# Changes to a minibinder against epoxyqueuosine reductase QueH

The target is bacterial epoxyqueuosine reductase QueH.

Target sequence: MSTGDAKRILLHICCGPDATIPWPKLALEGFDVTGFFYGGNIHPAGEYARRLQAVEAVARSNSGNLAPCRYLADPWFEAVRGLEDEPEGGRRCSVCFRVQLRAAAEVASGLGIDRLTTTLTISPHKDPEFINFIGREEADRLGLIWEDRVWRKRDGFLRSVRESRRLGIYRQNYCGCIYSMRNRDE

Starting binder sequence: MTEDEALAGFIEYMPTGDARILLRVFPYLKRHPARMIRRYRAQHPKFSVQTLEGAMAALEHDYRRARRQ

Folding the sequences together gives this model.
């Protein structure tokens, strides 16, 4: 037996700022945290690079590891086909949550990590019950344990903004998907 | 196209997303990804190799979209 007997958990990360509170909280609870940044919905390539750099900084600040990040946009484009004109926060974003959490569960399973959760529930603008419902479904499909967390509690979002400033990490001003930028260069 | 020209385009594309640049340089970038990443990192050392490998895959997606327009 080694010190690696701590319970392992995969933390799905939508962006660096949103991971600044969940990651250290899970570590304090005794988890061995592995972060996973999806990224396949992020465009263009420079925005993807800036966001992954921020996620790497959060991982370093917690002495943590990241799962290998592969840019897999094709499944995302297939899943959102026909939803290009949906408003931000609408049906396209709901499908996007499922695509991301499905990928997270598959990564956790492939790494032999039987437990996972998400940073998505830190947002004051997202429905944490819906997000956790999707997460439970995707984890159950692979026999994994979903950690049902609502990170926005106790000013979680505001604390994440302050921690992001302290760390000097990139904080985006849009969700990152090409269709949320529809009035910009295509 | 020379390697220097492709690198200049890579450096300009990343902050701008200008499809005209990408259409010009991506075929070269795709043929020499490891070398272009090393040279890009020489000027932008804060980006890890892993990040730039992911960015190269993202550039391919950007390129395919630009070609369809």
């Amino acid at each position: 037996m080694s010190t690696g007997d701590a319970k392992r958990i995969l933390l799905h990360i939508c962006c660096g700022p949103d991971a600044t509170i969940p990651w250290p909280k899970l570590a304090l609870e005794g988890f061995d945290v592995t972060g996973f940044f999806y990224g396949g919905n992020i465009h263009p390539a420079g925005e993807y690079a800036r966001r992954l750099q921020a996620v790497e900084a959060v991982a370093r600040s917690n002495s943590g590891n990241l799962a290998p990040c592969r840019y897999l946009a094709d499944p995302w484009f297939e899943a959102v086909r026909g939803l290009e004109d949906e408003p931000e926060g609408g049906r396209r974003c709901s499908v996007c949550f499922r695509v991301q959490l499905r990928a997270a569960a598959e990564v956790a399973s492939g790494l032999g990590i039987d437990r996972l959760t998400t940073t998505l529930t830190i947002s004051p603008h997202k429905d944490p019950e819906f997000i956790n419902f999707i997460g439970r479904e995707e984890a159950d499909r692979l026999g994994l344990i979903w950690e049902d967390r609502v990170w926005r509690k106790r000013d979680g979002f505001l604390r994440s903004v302050r921690e992001s400033r302290r760390l000097g990490i990139y904080r985006q001003n849009y969700c990152g998907c090409i269709y949320s930028m529809r009035n910009r260069d295509e | 196209m020379t390697e220097d020209e492709a690198l200049a385009g890579f450096i300009e594309y990343m902050p701008t997303g200008d499809a005209r640049i990408l259409l010009r340089v991506f075929p070269y970038l795709k043929r020499h990804p490891a070398r272009m990443i090393r040279r890009y990192r020489a000027q932008h050392p804060k980006f890890s190799v892993q990040t730039l490998e992911g960015a190269m895959a993202a550039l391919e997606h950007d390129y395919r979209r630009a070609r369809r327009q």

All structures and binding effects here are computed rather than measured, so experiments could show something different.

1. The first variant is Gly54→Phe/Ala58→Tyr. Predicted binding to the target is diminished, and the starting design remains the running best. Both positions lie in the binder's fourth helix, where Gly54 only grazes the target and Ala58 rests against target Ala45 and Tyr71. Phe54 reaches target Tyr48, Leu52 and Cys69, while Tyr58 hydrogen-bonds to target His43 and the backbone of Ile42. However, the binder shifts, and its Leu59 and Asp62 lose their hold around target Pro44 and Ala45. The rings seem to make their new contacts at the expense of the existing fit.

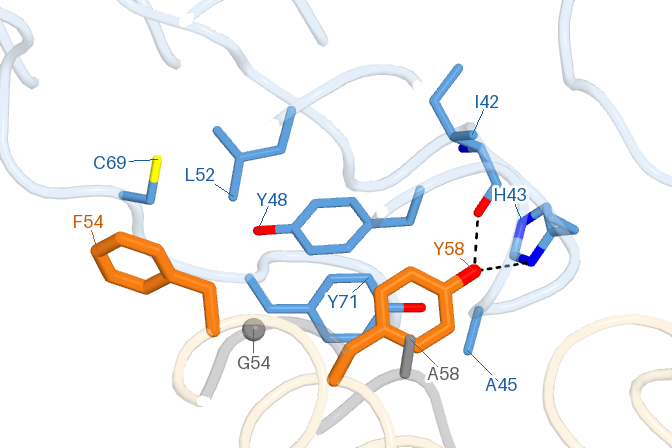
Gly54→Phe/Ala58→Tyr near target His43, Tyr48 and Leu52, with old side chains in gray, new ones in orange and target residues in blue. The close-ups each come from a single predicted structure, whose polar contacts are dashed; the discussion ignores those that don't recur across predictions.

2. The read on Met14→Gln is a large predicted loss in affinity, and the change is dropped. Met14, in the binder's first helix, lies against target Ala45 and Gly46, whereas the glutamine variant cannot be placed reliably on the target. These small target residues offer a shallow surface that a flexible, nonpolar side chain can cover. An amide of similar length is probably too polar for it.

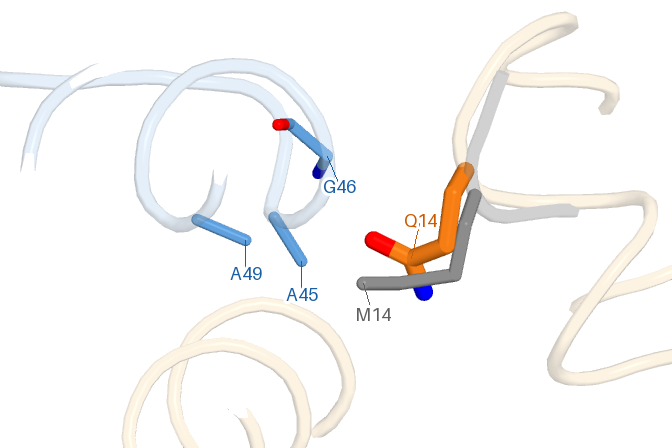
Met14→Gln laid onto the earlier design's pose, beside target Ala45, Gly46 and Ala49.

3. Once Ala55→Glu is introduced, the binder is predicted to become much weaker, so alanine stays. Ala55, in the fourth helix, lightly touches target Ala45, Tyr48 and Ala49. No dependable bound structure emerges with glutamate. A likely reason is that this largely nonpolar spot offers neither room for a longer side chain nor a partner for its charge.

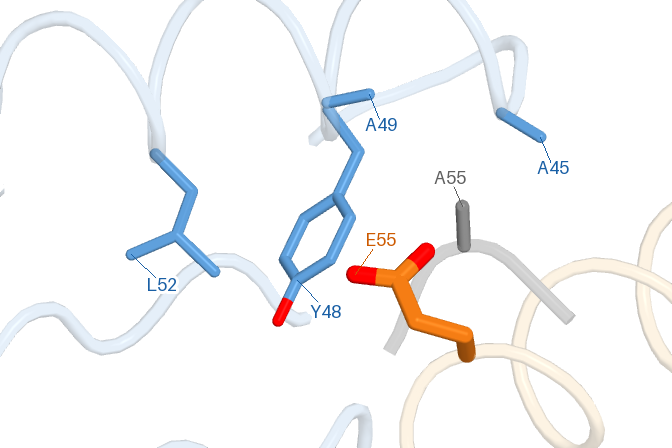
Ala55→Glu superimposed on the earlier pose, with target Ala45, Tyr48, Ala49 and Leu52.

4. In terms of predicted binding, Thr51→Trp/Ala58→Met makes the binder far inferior to the running best, and neither change is kept. In the fourth helix, Thr51 sits against target Ala49 and Leu52 and hydrogen-bonds to Glu56, while Ala58 meets target Ala45 and Tyr71. With both enlarged, the binder has no convincing placement. Crowding is plausible, though the blame cannot be divided between the changes.

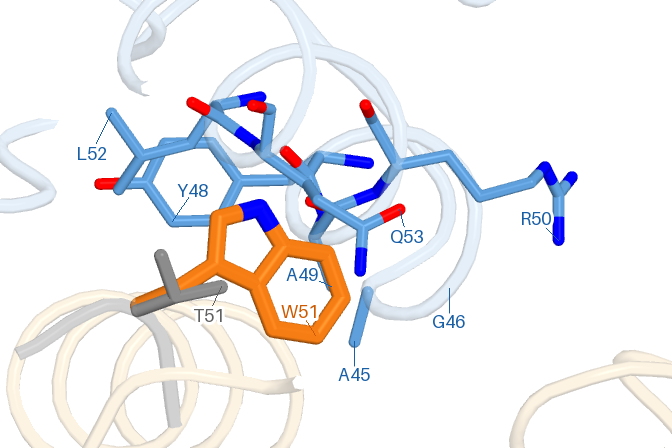
Thr51→Trp overlaid on the earlier pose, near target Ala49, Leu52 and Gln53.

5. Here Asp62→Glu is examined. Modelled binding is enhanced, and this variant becomes the running best. Asp62, in the fourth helix, contacts target Pro44 and hydrogen-bonds to the backbone of Ala45. That backbone begins a target helix, where exposed amide groups generally suit a carboxylate. Glutamate preserves these interactions and also leans on target Ala45, although binder His61 loses contact with target Tyr71. The extra methylene may give a closer fit at the helix end.

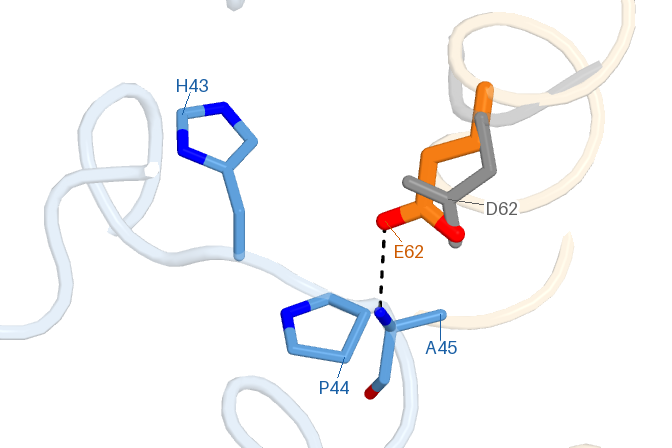
Asp62→Glu beside target His43, Pro44 and Ala45.

6. For Ser48→Arg/Leu59→Val, the prediction is a large loss in affinity, and the pair is discarded. Ser48, in the loop before the fourth helix, hydrogen-bonds to target Glu56. Arg48 instead makes a backbone hydrogen bond to target Gln53 and brings its positive charge close to target Arg60. In the fourth helix, Val59 hardly reaches target Ala45, which leucine covers. The binder shifts, and its Glu62 leaves target Pro44 and the Ala45 backbone. Charge repulsion and lost packing could both contribute.

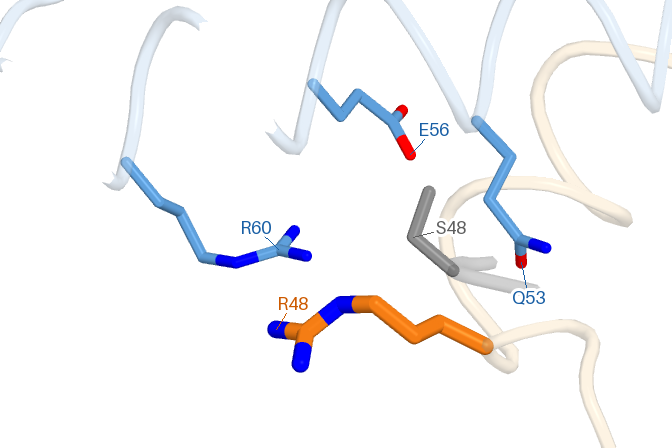
Ser48→Arg with target Gln53, Glu56 and Arg60.

7. With Ala55→Gly in place, the design is expected to be a much weaker binder, and the running best stands. Like alanine, glycine only brushes target Ala45, Tyr48 and Ala49. Nearby packing rearranges: binder Thr51, for example, trades target Leu52 for Gln53. These contacts do not readily explain so large a drop. Glycine may destabilize the fourth helix or leave a small gap where the methyl group fits.

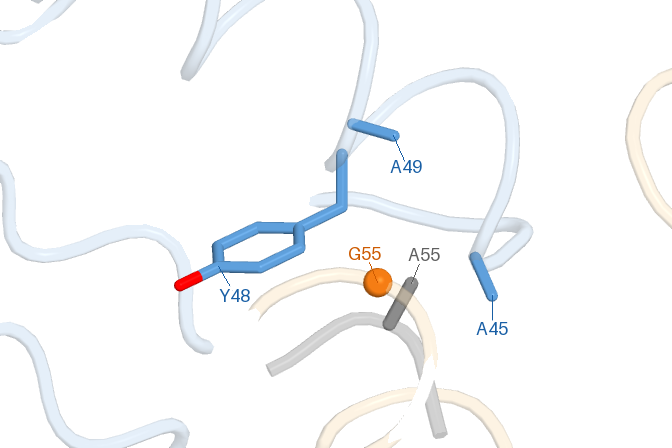
Ala55→Gly facing target Ala45, Tyr48 and Ala49.

8. As modelled, Ala57→Met/Glu62→Asp makes the binder superior to the running best, and this variant is carried forward. Position 57, in the fourth helix, contacts target Tyr71 before and after, but methionine can presumably cover more of the ring. Asp62 gives up glutamate's packing against target Ala45 while retaining the backbone hydrogen bond and the Pro44 contact. Binder Met14 also gains a backbone hydrogen bond to target Arg50. Because position 62 is back to its starting residue, the advantage over the starting design belongs to Met57.

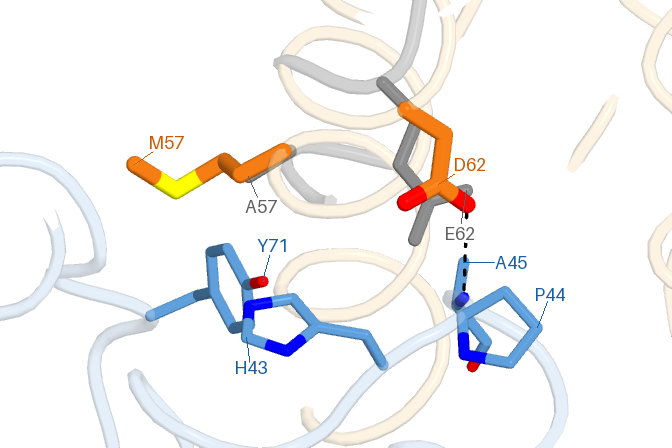
Ala57→Met/Glu62→Asp with target His43, Pro44, Ala45 and Tyr71.

9. This variant carries Lys46→Leu/Phe47→Gln. Predicted binding is greatly diminished, and both changes are dropped. In the binder's loop, Lys46 makes a backbone hydrogen bond to target Gln53, and Phe47 lies across target Ala49, Arg50 and Gln53. The variant yields no trustworthy complex. Since leucine could in principle keep a backbone bond, loss of the aromatic ring is the more obvious suspect, but neither change is tested alone.

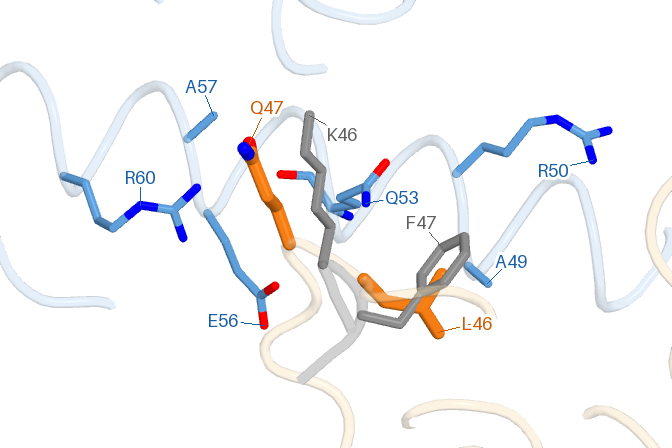
Lys46→Leu/Phe47→Gln laid onto the earlier pose, near target Ala49, Arg50 and Gln53.

10. The read on Ser48→Arg alone is a large computed loss in affinity, so serine is retained. The change removes the hydroxyl that bonds to target Glu56, and the binder's position becomes uncertain. Arginine might seem a natural partner for glutamate, but variant 6 suggests that its length carries the charge toward target Arg60. The penalty evidently does not require the change at binder position 59.

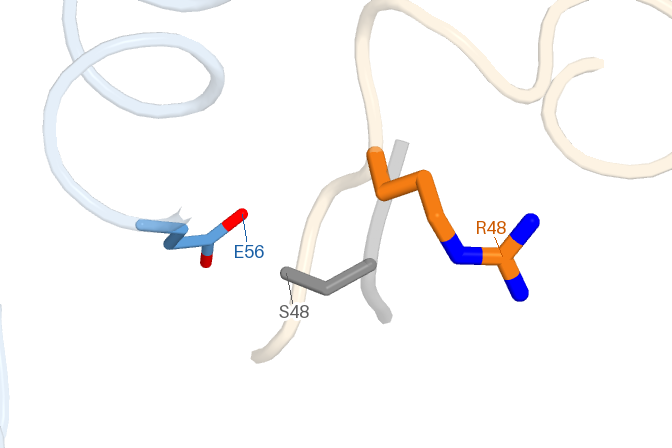
Ser48→Arg superimposed on the earlier pose, beside target Glu56.

11. Once Pro15→Asn/Ala58→Gly is introduced, the binder is predicted to be neither appreciably tighter nor weaker, and the running best is unchanged. Position 15, in the first helix, only skims target Arg50 with either residue. Gly58 loses most of alanine's contact with target Ala45 and Tyr71. Binder Met14 also slips off target Ala45, and binder Lys46 touches target Gln53 without its hydrogen bond. The Ala58 methyl appears dispensable, unless Asn15 compensates for its loss.

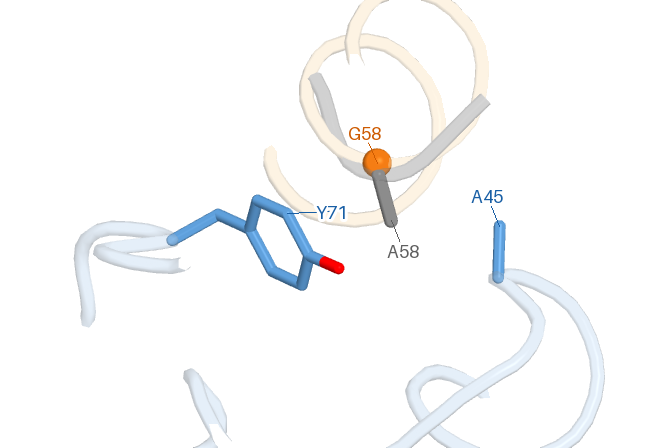
Ala58→Gly next to target Ala45 and Tyr71.

12. In terms of expected binding, Thr51→Phe leaves the binder far inferior to the running best, and it is not adopted. Threonine fits against target Ala49 and Leu52 while bonding to Glu56, but with phenylalanine no reliable binding arrangement is found. Together with the tryptophan in variant 4, this suggests that an aromatic ring is too bulky for the space against the target helix.

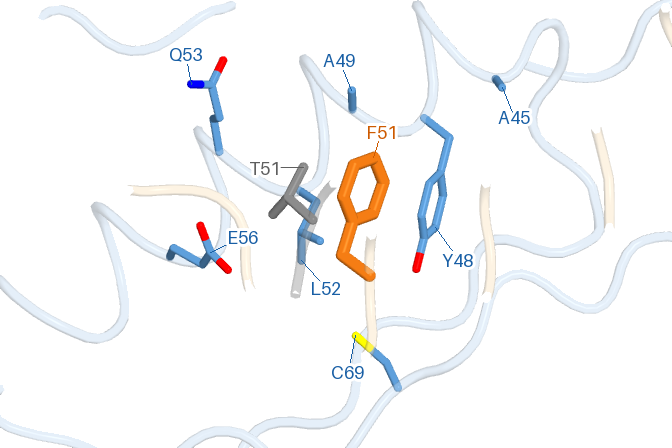
Thr51→Phe among target Tyr48, Ala49, Leu52, Gln53 and Glu56.

13. Here the change is Leu59→Asn. Computed binding is sharply diminished, and leucine stays. Leu59 covers target Ala45, whereas asparagine scarcely meets it, and binder Phe47 also loses contact with target Arg50. Valine likewise falls short of target Ala45 in variant 6, so this position probably needs leucine's reach as well as its nonpolar character. Asparagine is also a poorer helix former.

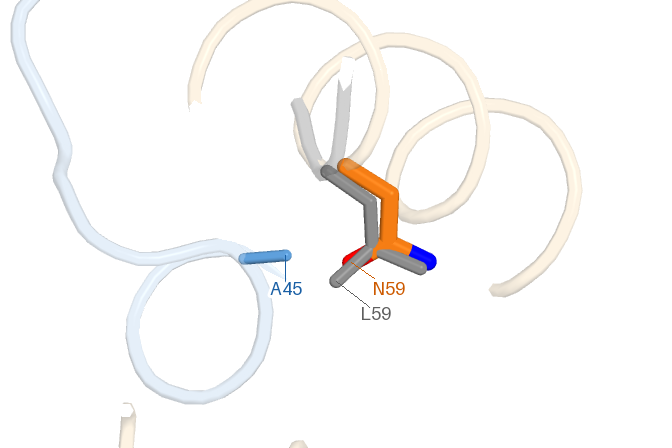
Leu59→Asn beside target Ala45.

14. For Tyr13→Glu/Ala55→Val, the prediction is a steep loss in affinity, and the pair is set aside. Tyr13, in the first helix, lightly touches target Pro44 and Ala45, much as Ala55 does target Ala45, Tyr48 and Ala49. The variant has no well-defined position on the target. Branched valine may crowd the site, in keeping with the sensitivity of position 55, but replacing the ring at position 13 with a charge could also be responsible.

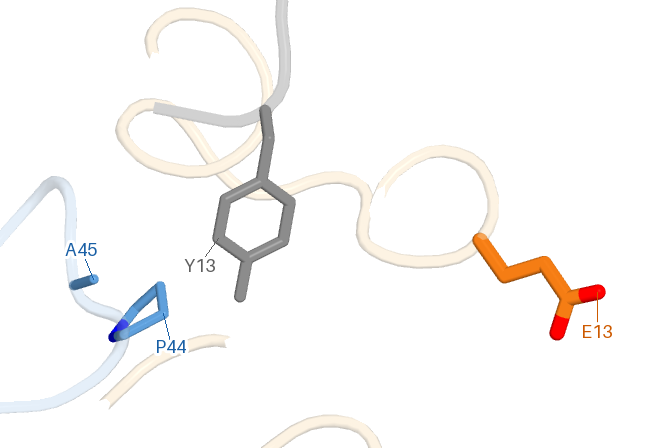
Tyr13→Glu overlaid on the earlier pose, near target Pro44 and Ala45.

15. With Gln50→Ala introduced, the modelled binder is about as tight as before, and the running best keeps glutamine. Neither residue at this fourth-helix position makes lasting contact with the target, which probably explains why shortening the side chain matters so little.

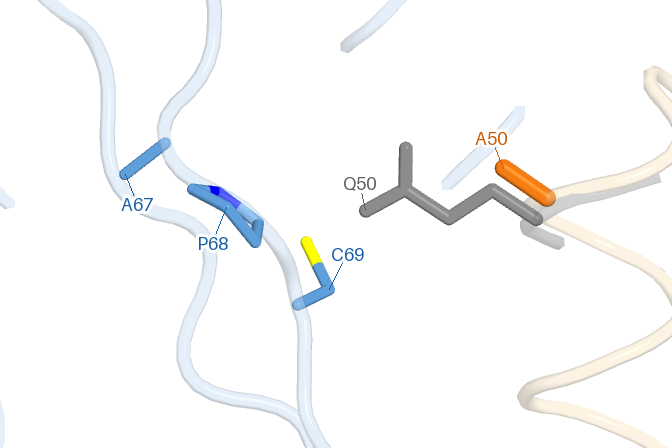
Gln50→Ala with target Ala67, Pro68 and Cys69.

16. In predicted binding, Thr51→Val puts the binder roughly on par with the running best, and threonine is kept. Valine has nearly the same shape and still rests against target Ala49 and Leu52, but it cannot hydrogen-bond to Glu56. Set beside the aromatic replacements, this suggests that compact shape matters more here than the hydroxyl.

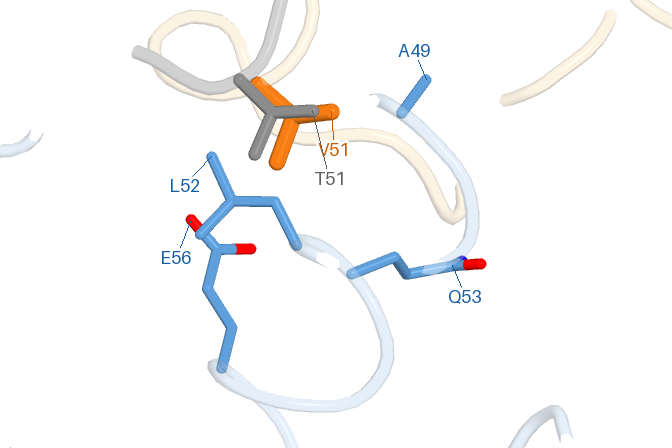
Thr51→Val facing target Ala49, Leu52, Gln53 and Glu56.

The best design overall is variant 8, which differs from the start only by Ala57→Met and is predicted to bind better, with a confidently modelled interface.

Final binder sequence: MTEDEALAGFIEYMPTGDARILLRVFPYLKRHPARMIRRYRAQHPKFSVQTLEGAMMALEHDYRRARRQ

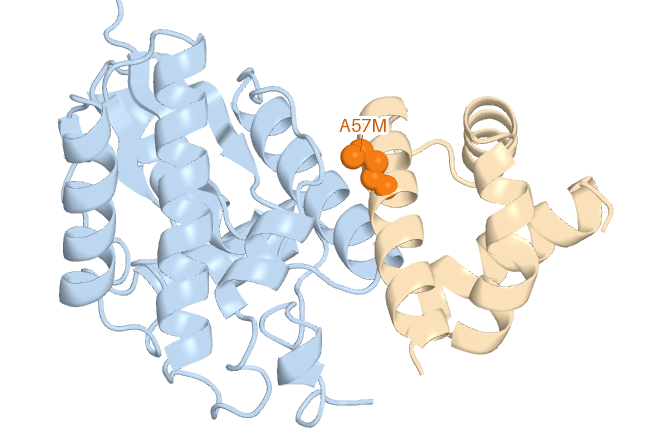
The whole final complex, with the target in pale blue, the binder in pale orange and the Ala57→Met side chain as orange spheres.

Against QueH, the predictions favor close, mostly nonpolar packing along the target helix from Ala45 to Glu56. Binder Met14 and Leu59 cover the Ala45 end, and polar replacements at either fare badly. Position 55 is best left as alanine, and position 51 suits a compact threonine or valine. In the binder's loop, the predictions favor a small hydrogen-bonding Ser48 opposite target Glu56 and, on less direct evidence, an aromatic Phe47.

Beside this patch, they favor methionine at binder position 57 against target Tyr71, a small residue at 58, and a carboxylate at 62 facing the target Ala45 backbone. Glu62 improves predicted binding alongside Ala57 but is untested with Met57. Binder His61 and Arg64 engage target Asp74, and binder Arg65 lies against target Phe77 and Ile178, though no variant probes these positions. The changes to avoid are aromatic bulk at binder position 51, glycine or glutamate at 55, arginine at 48, and large rings at 54 and 58 together.